Refining a nanobody against a Cereibacter chemotaxis protein

A glutamate on the face of a helix, with an arginine beside it and another a turn away, marks this site on a chemotaxis protein from Cereibacter. The binder is a 122-residue nanobody, numbered straight along its chain. All structures are computed, and so is every judgement of whether an edit helps, harms or spares binding.

Target, possibly one domain of the protein: MSGPQTTPLRVVLERLAVQLDRLAAMSGEIEEAVGHDIAAAGGRLGGGEILQSLDDLVQSLAGLTAYVGRLGQDMGMEPMVNIHDAVAAVRQRSLATALAGQECERVESGSADFF

Starting nanobody: QVQLQESGGGLVQAGGSLRLSCAVSGSGFDIIEMDWYRQAPGKQRELVASLLIGDVTKYADSVKGRFTITRDNAKNTVYLQMNSLKPEDTAVYYCHAKGIPEYGDDEYYHYWGQGTQVTVSS

Predicted complex (target, then binder):
């Protein structure tokens, strides 16, 4: 019935993909905001390299999301893994809780997340 | 709980186009897959298109190249763009979501919309 901290690897990968997708969306919002600031300053901030780095970050996160999501989808067997030590290595508490599928402190506004 | 609301169905002539929408609301679940299914009278329900996490898409052979599944995260909405419609595309189209609870068990949960009718006349 209950096993200590064992989780199907498929679910582990799917939860990871959810977090990567959220990071990709967040980084895209940052890229857009920085792009507006540079345009508003008429290009005087010299942000071309920063925008290139942000674009690379956004695309890398999107690629990792697709890669991890595909791994979970293509899994033929459903091995169980102990995630205790992996979750403990994650310093950001909210991220650790999300990766573990554990209840975190209440979210002020809740809606079903799109990936 | 997750709720799905389809819209955009209707009557269209063969060769025409239609865009279905599926609005997603509710909380407590991470949605990992969104699908469109259809069911024609006297036939079994069939998968038409899937949008998996990471924007990985899959399509039934009968609709490849004509249908496109997309999402708009800002609107919490999934779309099915249907081009080059044929009379055999006539069916009730259902939006389906597969989710994992944000916390609790590791089970998949399945949510369905009410369906929207698409009728393609020759």

The glutamate is target E14, touched at the outset by binder I32, I100 and Y108. CDR1 and CDR2 lie against the helices and the target's tail, which ends in F114 and F115. Edited residues are always the binder's, and each candidate is compared with the parent, the best design so far.

1. P101K+Y103N+Y108V alters CDR3, where P101 grazes target R15, Y103 rests on target Q102 and E103, and Y108 packs against and hydrogen-bonds to target R10 and E14. The candidate is far less likely to bind, by the model. No reliable pose emerges. Valine cannot replace the hydrogen bonds of Y108, a plausible cause, though the three edits cannot be separated.

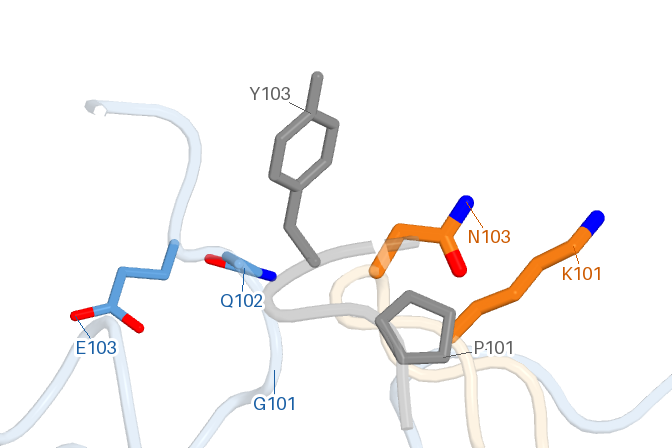
Y103N and P101K beside target G101, Q102 and E103, with old side chains gray, new ones orange and target residues blue. These views use one predicted model apiece and draw its polar contacts as dashes; the text goes by what most predictions agree on, which may be fewer bonds.

2. I32L swaps isomers at a CDR1 residue that packs against target E14. It is predicted to be tolerated, and the parent stays. Leucine keeps the contact while the pose shifts: binder I100 gains target R15 and V18, and binder Y103 trades target Q102 and E103 for Q5. Either aliphatic shape seems to serve.

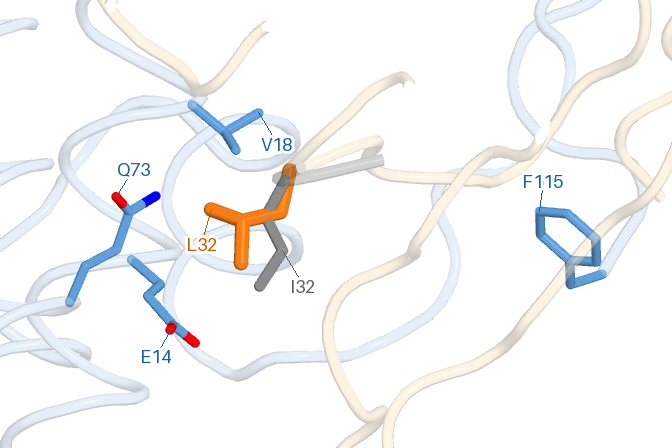
I32L with target E14, V18, Q73 and F115.

3. L51D puts an acid in CDR2 where leucine touches target F115. The prediction is that it is severely damaging. The complex cannot be placed with confidence. This position usually faces a nanobody's core, so a charge may disturb the fold as well as the hydrophobic contact.

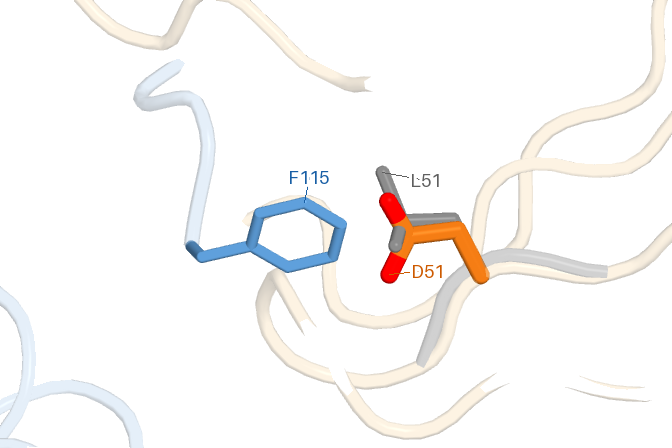
L51D, laid onto the parent's pose, with target F115.

4. I53V shortens a CDR2 side chain lying on target A17, V18 and F115. The candidate is about as likely to bind, by the model, and is not adopted. Valine holds A17 and V18 but loses F115, while binder V56 picks up target R70. The helix contacts may be the ones that count.

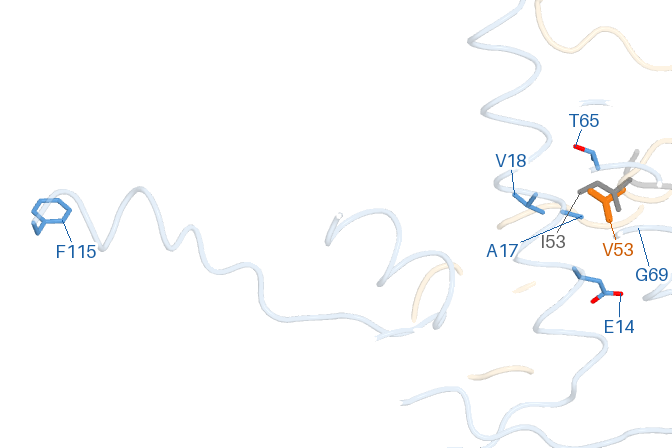
I53V with target E14, A17, V18, T65, G69 and F115.

5. L51P returns to the leucine against target F115. By the model, binding becomes much less likely. Again there is no dependable pose. Proline removes a backbone NH and suits a strand poorly, so both substitutions here suggest that leucine supports the shape of CDR2.

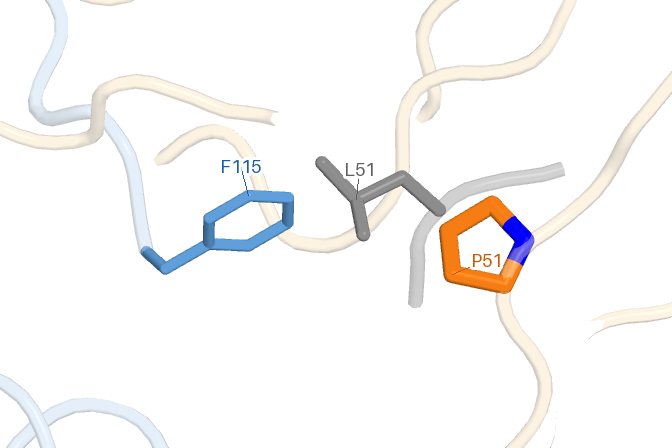
L51P, laid onto the parent's pose, with target F115.

6. F29D+L52N+P101L spans all three CDRs. F29 brushes target A112 and D113, L52 packs on target Q73, and P101 skims target R15. The set is predicted to be tolerated, leaving the parent in place. D29 forms a salt bridge with target R22, N52 hydrogen-bonds to the backbone of target G69, and L101 finds no steady partner. Binder R71 loses its bridge to target D21, so gains and losses may cancel.

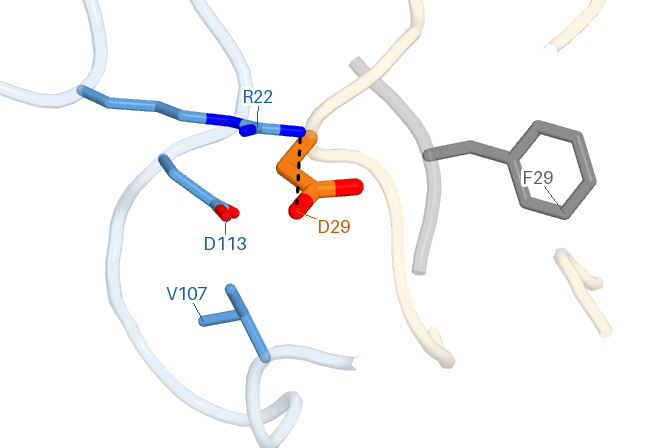
F29D with target R22, V107 and D113, the parent laid onto the new pose.

7. D105I replaces a CDR3 aspartate that only just reaches target R15. Binding is about equally likely, by the model, so the edit is not kept. Isoleucine makes no lasting contact, and binder D106 slips off target P8. The position appears peripheral.

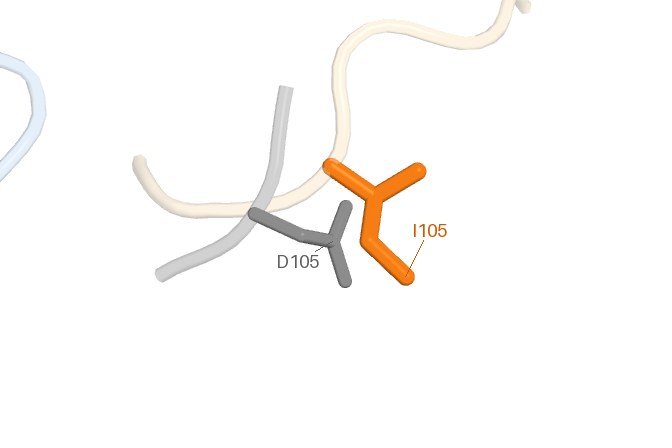
D105I, with no target residue close enough to draw.

8. G26A adds a methyl to a CDR1 glycine whose backbone hydrogen-bonds to that of target A112. The edit is predicted to be tolerated but does not displace the parent. Alanine merely brushes target S111 and A112, and binder E102 gains a salt bridge with target R22. The backbone bond seems dispensable, or compensated.

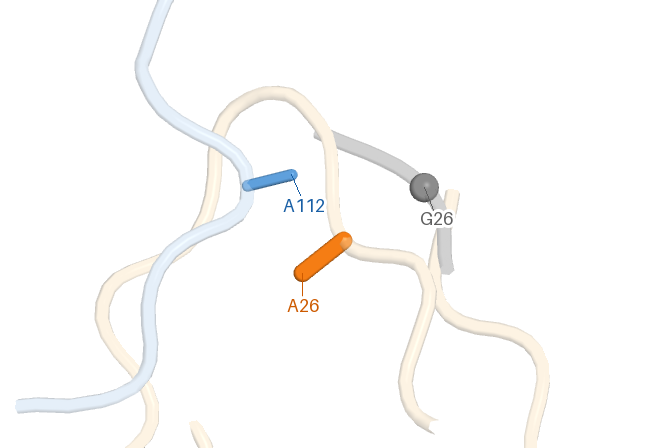
G26A with target A112.

9. D106N neutralizes a CDR3 residue that packs on target P8 and V11 and forms a salt bridge with R15. This candidate is more likely to bind, by the model, and becomes the parent. Asparagine keeps V11 and hydrogen-bonds to R15. Binder I31 gains target D113 and F114, and binder E102 pairs with target R22. An amide may be cheaper to bury beside valine than a carboxylate, while still engaging the arginine.

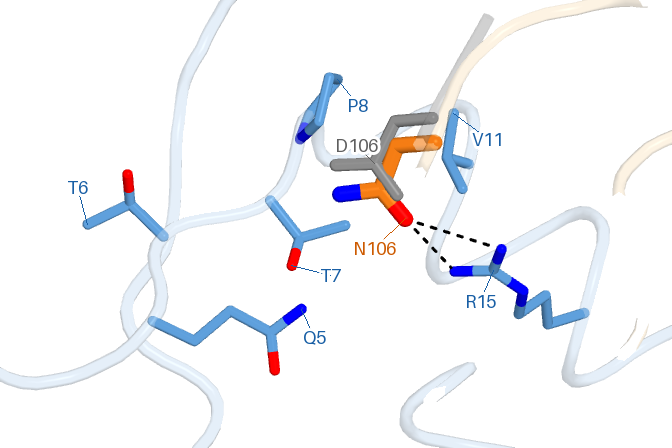
D106N with target P8, V11 and R15.

10. P101W enlarges a residue whose backbone now hydrogen-bonds to target R15. It is predicted to be damaging and is dropped. The backbone bond survives and binder I100 gains target E14, but the new contacts of binder I31 and E102 vanish. The indole adds no contact of its own, and its bulk may rearrange the loop.

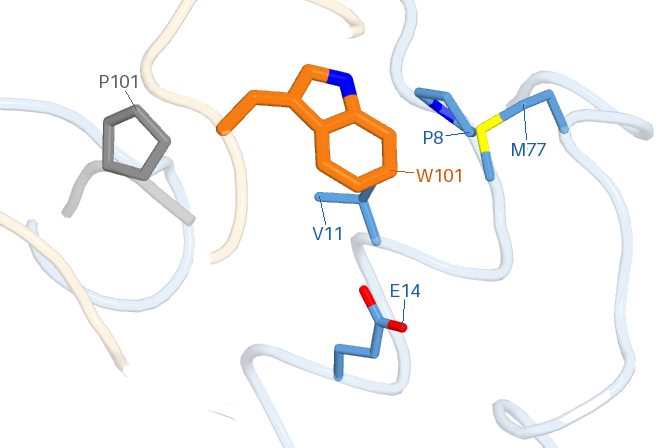
P101W with target P8, V11, E14 and M77, the parent laid onto the new pose.

11. D30K reverses a CDR1 charge that sits on target V18 and pairs with target R22. The candidate is far less likely to bind, by the model. It has no credible pose. Lysine would face a helix carrying both R15 and R22, so repulsion is the likely reason.

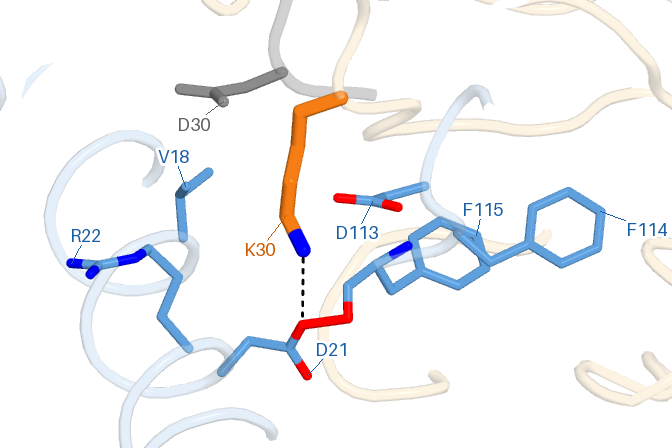
D30K with target V18, D21, R22 and the tail residues D113 to F115.

12. I32D+E33V+E102L changes the isoleucine against target E14, a glutamate grazing target F115, and the glutamate paired with target R22. Together they are predicted to be heavily damaging. No pose can be trusted. An aspartate next to E14 is a natural suspect, but no candidate tests it alone.

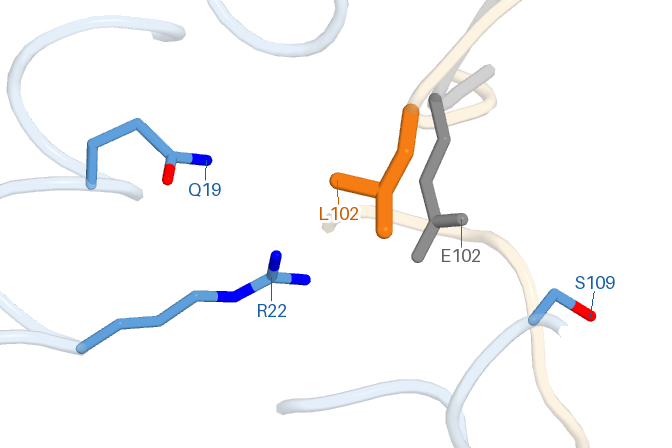
E102L, laid onto the parent's pose, with target Q19, R22 and S109.

13. L52Y introduces a phenol where leucine touches only target Q73. The edit is predicted to be advantageous and is carried forward. Tyrosine packs on target E14, G69, G72 and Q73 and hydrogen-bonds to E14, while binder I53 gains target D21. The two glycines probably leave a flat patch for the ring, letting its hydroxyl reach the glutamate. This apparently outweighs losing both salt bridges to target R22 and binder I31's contact with target F114.

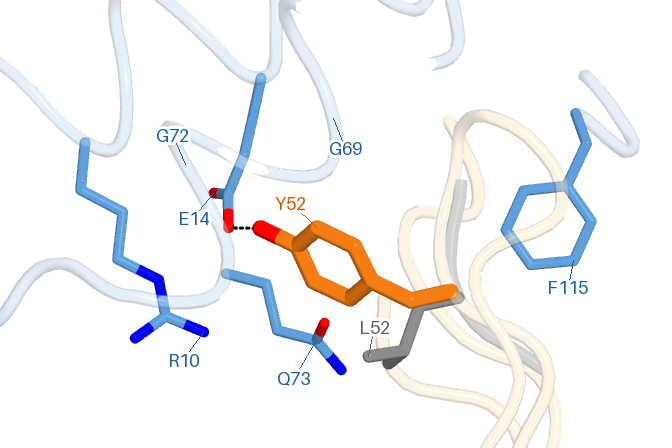
L52Y with target R10, E14, G69, G72 and Q73.

14. M34D+Y52T+N106I replaces that tyrosine, the asparagine on target V11 and R15, and a methionine now without steady target contact. By the model, the result is much less likely to bind. The pose shifts: T52 reaches only target Q73, I106 packs on target P8 and V11 without bonding to R15, and D34 has no steady partner. Binder R71 and P101 also lose their bonds to target D21 and R15. Lost hydrogen bonds or an acid in the nanobody's core could each contribute.

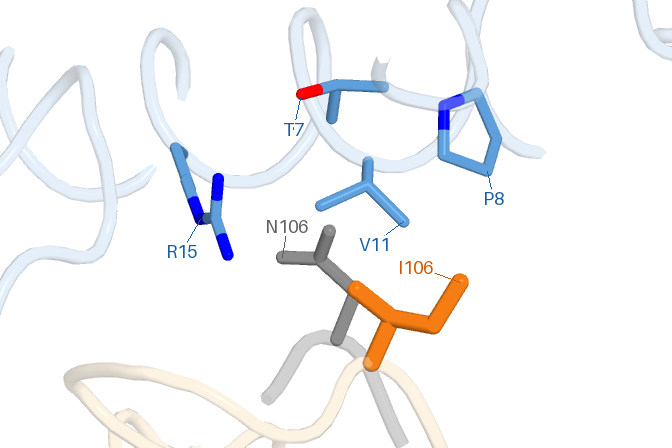
N106I with target T7, P8, V11 and R15.

15. H110D changes a CDR3 histidine with no persistent target contact. It is predicted to be tolerated, and the parent is unchanged. Aspartate also stays clear of the target, which probably explains the indifference.

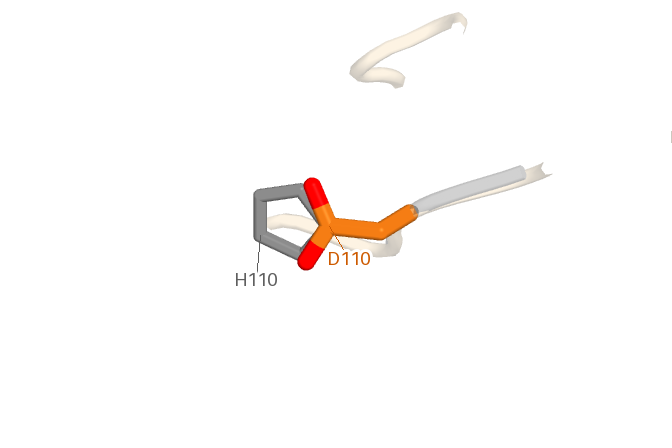
H110D, with no target residue near enough to draw.

16. G99A+E102Y+Y103D reworks CDR3. G99 has no steady contact, E102 grazes target R15 and G101, and Y103 now rests on target T97. The combination is predicted to be advantageous and becomes the parent. Binder Y102 packs along target G101, Q102 and E103. Binder D103 makes a backbone hydrogen bond with target G101 and packs on the next two residues, despite the like charge of target E103. Binder D30 gains a bridge to target R15, while A99 stays out of contact. A closer fit to this target loop may explain the gain, but no single edit can claim it.

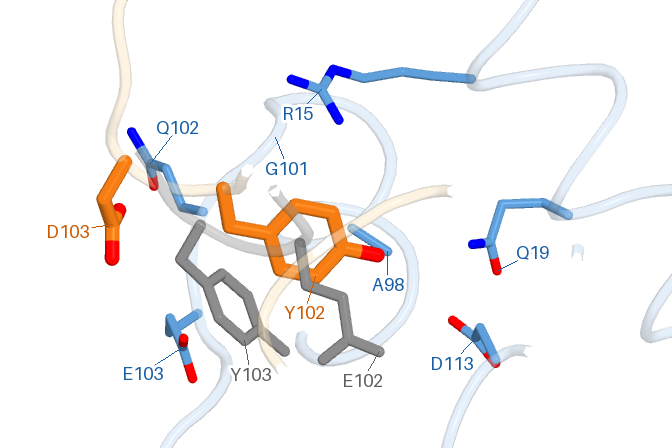
E102Y and Y103D with target R15, G101, Q102 and E103.

Candidate 16 is the best overall, carrying L52Y+G99A+E102Y+Y103D+D106N. It is far more likely to bind than the start, by the model, and its predicted interface is moderately confident.

Final nanobody: QVQLQESGGGLVQAGGSLRLSCAVSGSGFDIIEMDWYRQAPGKQRELVASLYIGDVTKYADSVKGRFTITRDNAKNTVYLQMNSLKPEDTAVYYCHAKAIPYDGDNEYYHYWGQGTQVTVSS

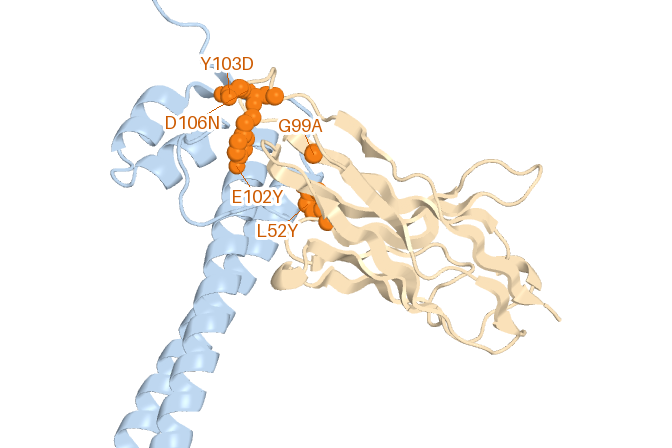
The final complex, target pale blue and binder pale orange, with side chains that differ from the start as orange spheres.

The predictions favor a binder centred on target E14 and R15, and the final interface no longer includes the tail phenylalanines. Tyrosines at binder 52 and 108 hydrogen-bond to E14, with an aliphatic residue at 32 packed against it. Target R15 takes a neutral amide at binder 106, an acid at 30 and the backbone of 101. Aliphatic side chains at binder 53 and 100 cover target A17, V18 and V11, and binder R71 pairs with target D21. Binder Y102 and D103, supported only as a set with A99, engage the target's 101–103 loop.

The predictions argue against lysine at binder 30, aspartate or proline in place of L51, and tryptophan at 101. An acid at 32 or 34 and the removal of either tyrosine at E14 are also suspect, though these were tried only in combinations.